Mutations in an antibody Fv modelled against a Halomonas molybdate transport system regulatory protein

The Fv covers a largely helical surface of its target, the molybdate transport system regulatory protein from Halomonas. One helix supplies most of the site, presenting glutamates near its start, small and aliphatic side chains in the middle, and arginines further along. The end of a second helix, a short stretch of strand and a nearby loop complete the surface. All structures and binding outcomes described here are computational estimates, and none has been measured.

Target sequence: MTRTRHDRPTFQLRLVADRDVVLGPGKADLLAAIAREGSISAASRSLNMSYKKAWQLIETMNRHLPGEVIATSTGGSRRGGAHLTPLGEELLARYRTLQRRLDPEACDDARALLELITASGDD

Starting design: VH: EVQLQQSGPELVKPGASVKISCKASGYNLTDYPTNWVKQSHGKNLEWIGLIYLEEDIIRYNQKFKGKATLTVDKSSRTAYMELLSLTSEDSAVYYCARLGIVGPSFDVWGAGTTVTVSS VL: DIQMTQTTSSLSASLGDRVTISCRASQDIKKFLHWYQQKPDGTVNLLIFYAKNLKSGVPSRFSGSGSGTDYSLTISNLEQEDIATYFCQQASISPRTFGGGTKLEIK

In silico complex, binder last:
């Protein structure tokens, strides 16, 4: 999921509570990157995001959930190793499953809506 | 409707390797994490690891790192676990299980694959 | 790793009885506790997730309770089909870990 300019119409999925986006494309990408890279520092760099911003996103998720989405290694460093908790793994898997259900190749309504937008263009 | 079909029993010699399969039906296996669990005779269940191909995530319980290798064949909808350098301690029943839709729990399990390591 | 302890490894009871199976975690697992049933043929079924939530299709005679480090599974009105080994599992911290199991037999 990209957060840059879109060349064609697309859907984005956000789970919101109160004033927060609890889970969205950016937070899901962060969870996935932490799982692959094994650290918050490496994950944030791979996403062109500051370490501070990555922690803010994690904190927002944790605030709305019954537990923590990541676990850090012992040793006390905020730049140490990290991985997803089982809660974090579930959150990522469910979010990606919902995103796929909005894929126009898998959802007739999504395709129809996107086609309505394309039909109004200069093609 | 959702099922995991595991390969049959394996009798292998010490030092060899074995590859166990787990085929999904009723869902696309790449869309959910597939977990592997070991059950030794008279012993606790042990989580081996998971593979979530959609996100290129493979996680191992540290105890099994170097012993187990998890892969998925996307076209056949089959997950594999290879066990290396087998010893009698690897004799067990091995299960594949899907990470659940409700809670971080395993909601669909395969029937298990018995591996017997004997000289 | 979080150690999960089921101190009762084997339990005998009569049909119609109410039985309780205990599970203790070595640290607070914040109700990330699941219960599984393993039938004699090896079939494994999820019964309860998040300590108390009954999986769809599981008979209501099964219930779960607990918090922090202490959890329990209760089977009321025991039936023949409930002969199985019952495992608790924590999913608070990786790696996921299981209790040693409690084998339930009918007297």

Numbering is sequential along each chain and follows no antibody scheme. Binder residues carry the prefix VH or VL, and unprefixed residues belong to the target. In the starting model, VH D31 and VH E54 form salt bridges with R100, and VH E55 with R36 and R96. VH Y52 rests on L92 and A93, VL F32 lies against P66, G67 and L87, and VL R96 contacts P86 and pairs with E89. Each variant is made from, and compared with, the working design, meaning the best design up to that point.

1. If VL F32H and VL Y50R are introduced, binding is predicted to stay about the same. The histidine keeps the packing on P66 and hydrogen-bonds to its backbone, but gives up G67 and L87. The arginine loses the tyrosine's hydrogen bond to E90 and finds no stable partner. Elsewhere, VH L99 meets E90 and VH G100 gains a backbone hydrogen bond with R94, while the VL R96 salt bridge to E89 opens. Gains and losses appear to cancel, and the starting design is retained.

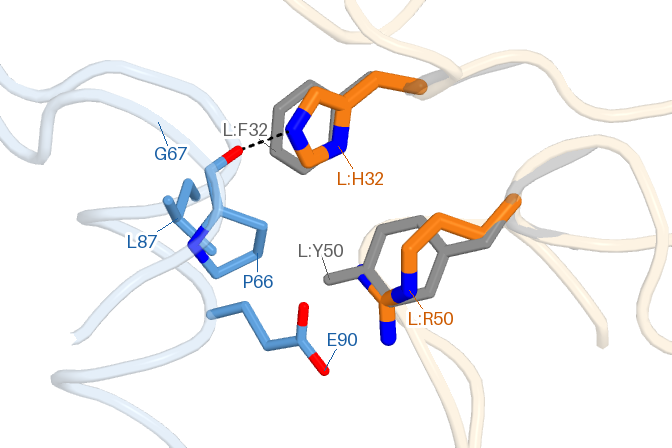
VL F32H and VL Y50R, with old side chains in gray, new ones in orange, and target residues P66, G67, L87 and E90 in blue. The close-ups each come from a single predicted structure, whose polar contacts are dashed; only those that persist from model to model count as bonds in the text.

2. VL F32Y with VL I93W: predicted binding deteriorates sharply against the working design. Beforehand, VL F32 sits against P66, G67 and L87, and VL I93 just grazes P86. The variant cannot be placed reliably on the target, so its contacts are unknown. Both side chains grow, which makes crowding a possible cause. Neither mutation is kept.

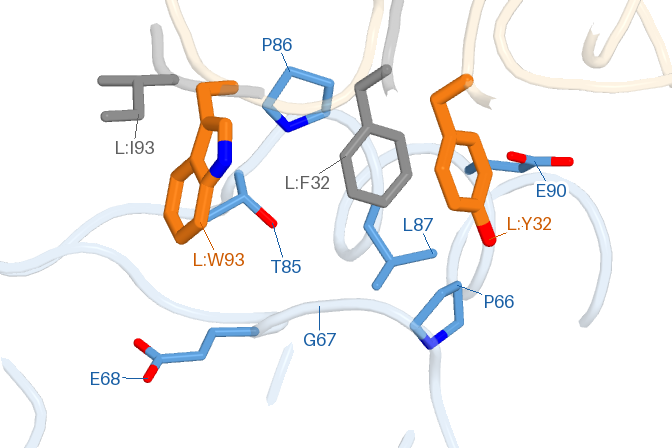
VL F32Y and VL I93W with target residues P66 to E68, T85 to L87 and E90.

3. For VH P104A, the predicted change in binding is an increase. The proline in CDR-H3 only brushes E90, whereas the alanine packs against P86 and makes a backbone hydrogen bond to E90. Replacing proline frees a backbone NH and relaxes the loop, which plausibly lets it engage the glutamate. VH E54 also gains packing on R100, VH L99 gains it on E90, and VH R59 hydrogen-bonds to H83, although VL Y50 loses its bond to E90. The variant becomes the working design.

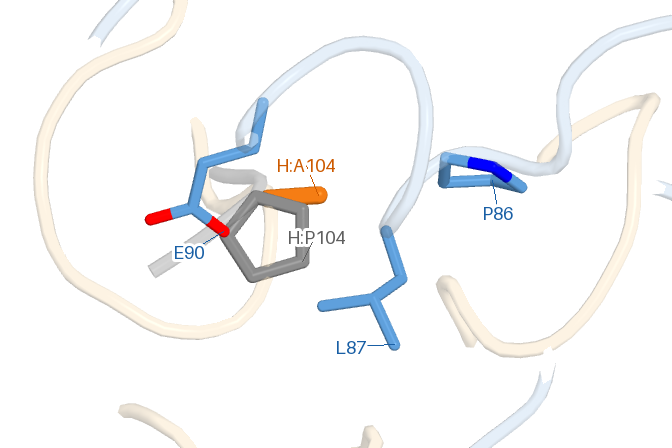
VH P104A with target residues P86, L87 and E90.

4. If VL F32I and VL S92L are introduced, binding is expected to weaken greatly. The isoleucine contacts P66 and L87 as the phenylalanine does. The leucine skims P66, G67 and L87 in addition to the serine's loose neighbours, T85 and P86. Several contacts gained in variant 3 disappear, including VH A104 on P86 and VH L99 on E90, while others form, including the VL Y50 bond to E90. The pair may shift how CDR-H3 sits, and it is discarded.

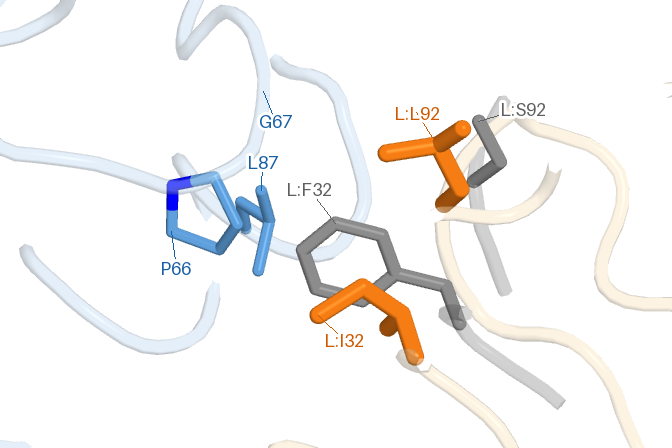
VL F32I and VL S92L with target residues P66, G67 and L87.

5. VH G103D: modelled binding falls far below that of the working design. The glycine makes a backbone hydrogen bond to E90, but the aspartate variant yields no trustworthy bound arrangement. Repulsion between the new carboxylate and E90 is a reasonable inference. The glycine stays.

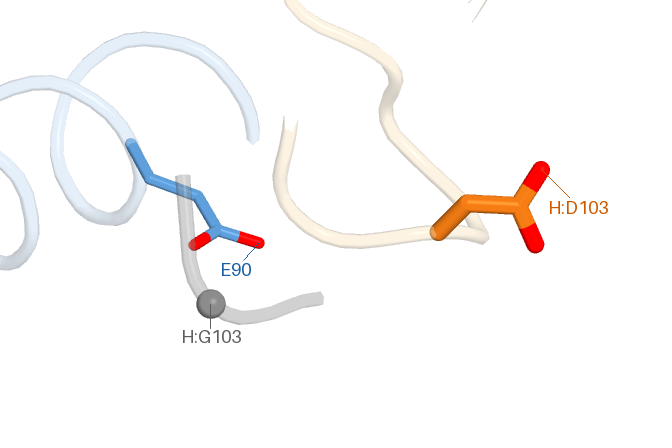
VH G103D beside target residue E90, with the variant superimposed on the earlier design's pose.

6. For VH V102L with VH G103K, the computed change in binding is a large increase. Local contacts change little: the leucine grazes E90 where the valine grazes E90 and R94, and the lysine keeps the glycine's backbone bond to E90. In CDR-H1, however, VH D31 gains a backbone hydrogen bond with R94 and packing on T97, and VH Y32 settles against R94. The VH G100 bond to R94 and the VL R96 salt bridge to E89 are lost. A positive charge near E90 would fit the contrast with variant 5, but the lysine shows no salt bridge and its effect cannot be separated from the leucine's. Both mutations are carried forward.

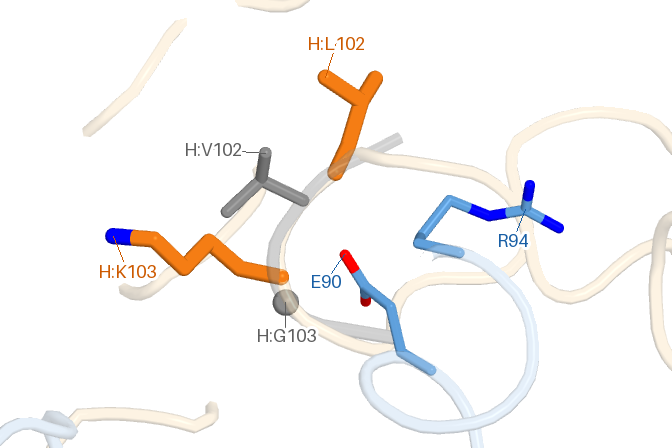
VH V102L and VH G103K with target residues E90 and R94.

7. If VH Y32S and VL R96Y are introduced, binding is predicted to weaken substantially. The serine hydrogen-bonds to R94 in place of the ring's packing. The new VL tyrosine keeps the arginine's contact with P86 and adds a hydrogen bond to E89, and VH I101 gains packing on R94. These additions may not repay the loss of an aromatic face on R94 or of a positive charge near E89. The working design is unchanged.

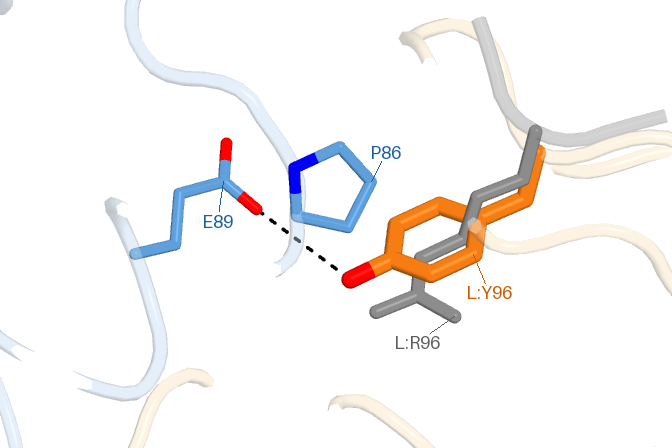
VL R96Y with target residues P86 and E89.

8. VH P33V with VH E55D: predicted binding improves over the working design. The proline packs on A93, while the valine lies only loosely against A93 and E89. The aspartate in CDR-H2 preserves the salt bridges to R36 and R96 and the packing on R96, adding contact with A32 and a backbone hydrogen bond with R36. VH Y52 and VH E54 now also lean on R96, the latter giving up its packing on R100. The shorter acid may draw the loop closer, though removing the proline could also contribute. Both are adopted.

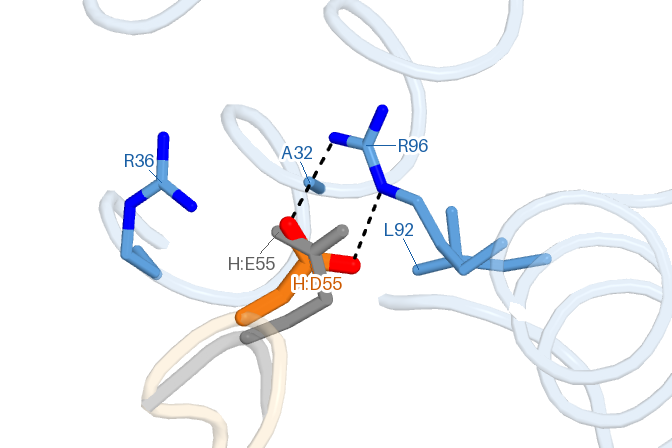
VH E55D with target residues A32, R36, L92 and R96.

9. For VH L102I with VL K30R, the expected change in binding is a decrease. The isoleucine gains a backbone hydrogen bond to E90, which the leucine only brushes. The arginine, like the lysine, stays at the fringe of the loop from P66 to E68. These contacts do not explain the decline, and neither mutation is kept.

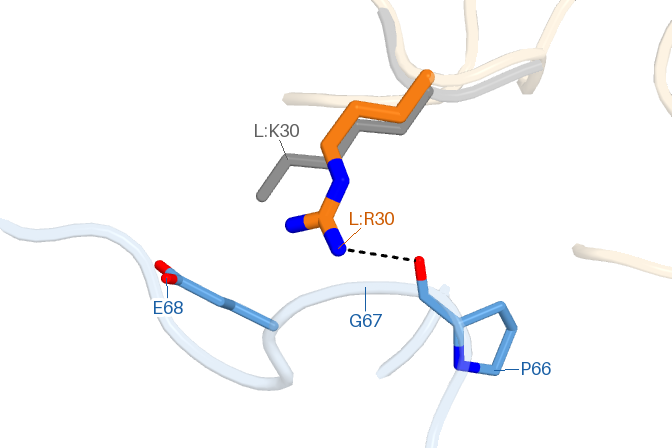
VL K30R with target residues P66, G67 and E68.

10. If VH Y32R and VH L50W are introduced, modelled binding weakens greatly. The arginine still lies against R94 but brings like charges together. The tryptophan keeps the leucine's packing on E89 and adds a hydrogen bond to it. VH I57 gains contact with A32, but VH D31 loses its backbone bond with R94 and VH D55 its salt bridge with R36. Repulsion, added bulk or both may displace these loops. The pair is rejected.

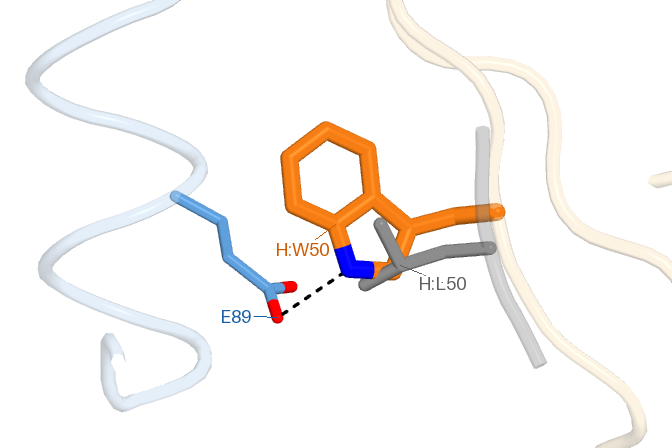
VH L50W with target residue E89.

11. VL S94D with VL R96G: computed binding deteriorates steeply relative to the working design. The serine lightly touches H83, L84 and P86, whereas the aspartate packs on H83 and puts its charge close to E89. The glycine loses the arginine's contact with P86. Both mutations make CDR-L3 more negative opposite a glutamate, which probably compounds the lost packing. Neither is retained.

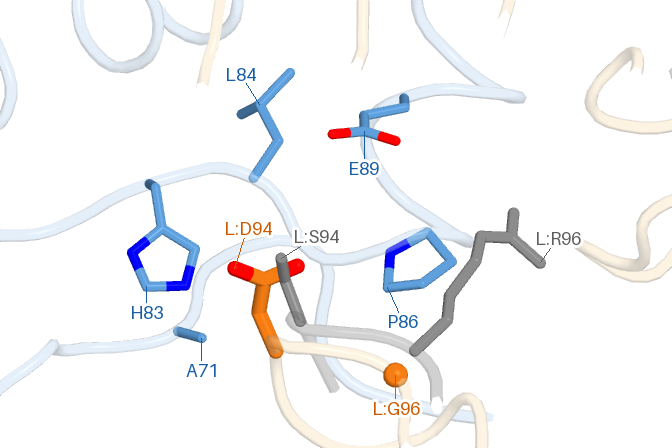
VL S94D and VL R96G with target residues H83, L84, P86 and E89.

12. For VH I101S, essentially no change in binding is predicted. The isoleucine makes marginal contact with E90 and R94, and the serine hydrogen-bonds to R94. Such a bond may be worth little more than the bonds to water it replaces. The working design keeps isoleucine.

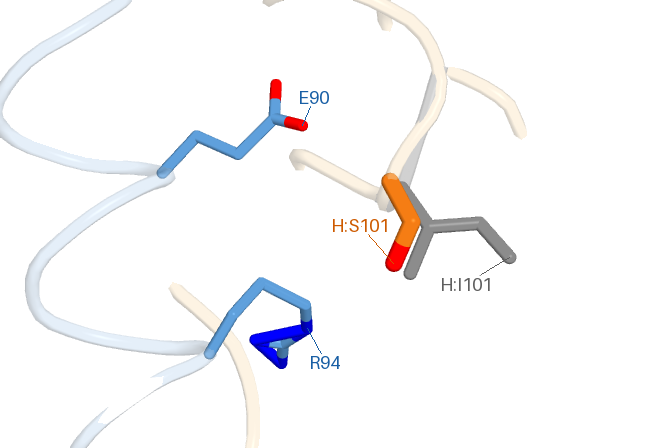
VH I101S with target residues E90 and R94.

13. If VH Y52H and VH I57N are introduced, binding is expected to become much weaker. The tyrosine spans L92, A93 and R96, but the histidine reaches only A93, and the asparagine scarcely meets A35, where the isoleucine packs. VH D31 also loses its backbone bonds with R94 and T97, and VH E54 its packing on R96. Smaller or more polar side chains seem to cover this largely nonpolar patch poorly. The variant is set aside.

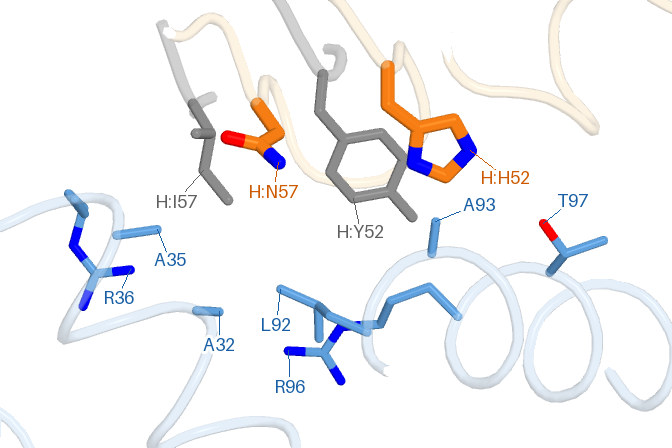
VH Y52H and VH I57N with target residues including A35, L92, A93 and R96.

14. VH T30L with VH A104P: predicted binding drops far below that of the working design. The leucine loses the threonine's faint contact with R100. The returning proline removes the alanine's packing on P86 and backbone bond to E90. VH D31 shifts from R94 and T97 toward R100, and VH I101 gains a backbone bond with R94. Variant 3 suggests that the proline accounts for at least part of the loss. Neither mutation is adopted.

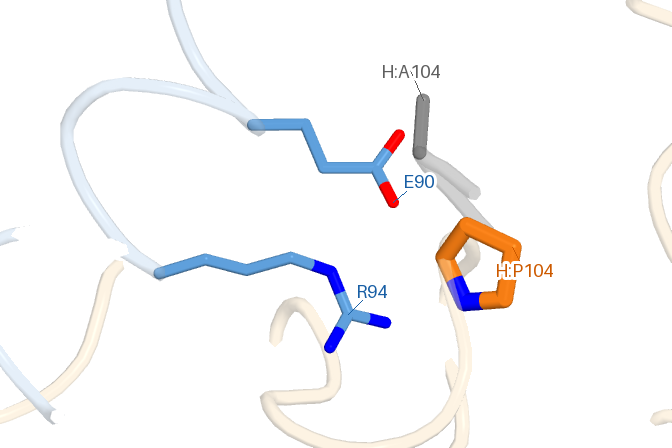
VH A104P with target residues E90 and R94, with the old binder superimposed on the new pose.

15. For VH D31K with VH L99N, the modelled change in binding is a decrease. The lysine keeps the backbone bond with R94 but loses the aspartate's contacts with T97 and salt bridge with R100. The asparagine trades the leucine's packing on E89 and E90 for a hydrogen bond to E89. Renewed packing of VH E54 on R100 and a restored VL R96 salt bridge to E89 apparently do not compensate. The working design stands.

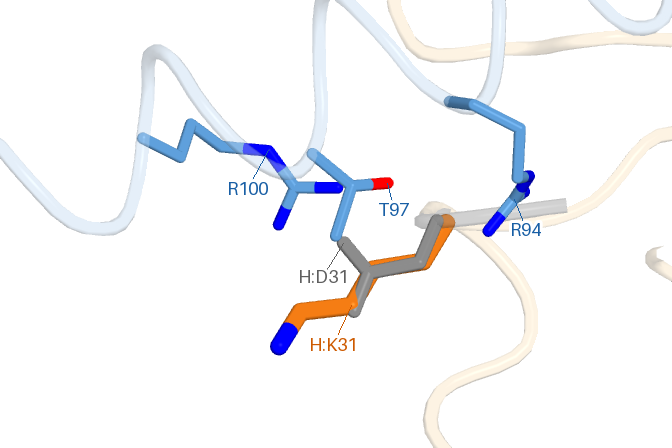
VH D31K with target residues R94, T97 and R100.

The best design overall is variant 8, which carries VH P33V, VH E55D, VH V102L, VH G103K and VH P104A with an unchanged VL. Its interface is modelled with confidence, and it is predicted to bind far better than the starting design.

Final design: VH: EVQLQQSGPELVKPGASVKISCKASGYNLTDYVTNWVKQSHGKNLEWIGLIYLEDDIIRYNQKFKGKATLTVDKSSRTAYMELLSLTSEDSAVYYCARLGILKASFDVWGAGTTVTVSS VL: DIQMTQTTSSLSASLGDRVTISCRASQDIKKFLHWYQQKPDGTVNLLIFYAKNLKSGVPSRFSGSGSGTDYSLTISNLEQEDIATYFCQQASISPRTFGGGTKLEIK

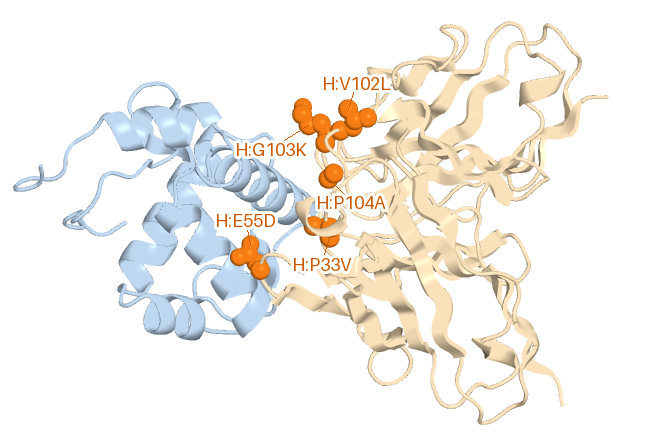
The whole final complex, with the target in pale blue, the binder in pale orange, and side chains that differ from the start as orange spheres.

The predictions favor a binder that matches both charged regions of this surface. Acidic side chains at VH 31, VH 54 and VH 55 pair with the arginines R100, R96 and R36. Near E89 and E90, the favored CDR-H3 has leucine at VH 99, leucine and lysine together at VH 102 and VH 103, and alanine at VH 104, whose backbone can bond to E90. That alanine is the only gain traced to a single mutation. Packing comes from tyrosine at VH 32 against R94, tyrosine at VH 52 over L92, A93 and R96, aliphatic residues at VH 50 and VH 57, and VL F32 and VL R96 against P66 and P86 respectively. VH 101 accepts either isoleucine or serine.

The predictions disfavor aspartate at VH 103 and proline at VH 104. On the less direct evidence of paired mutations, they also disfavor positive charge at VH 31 or VH 32, a more acidic CDR-L3, extra bulk at VL 92 or VL 93, and smaller or more polar replacements for the VH side chains that pack on the helices, even when these add a hydrogen bond.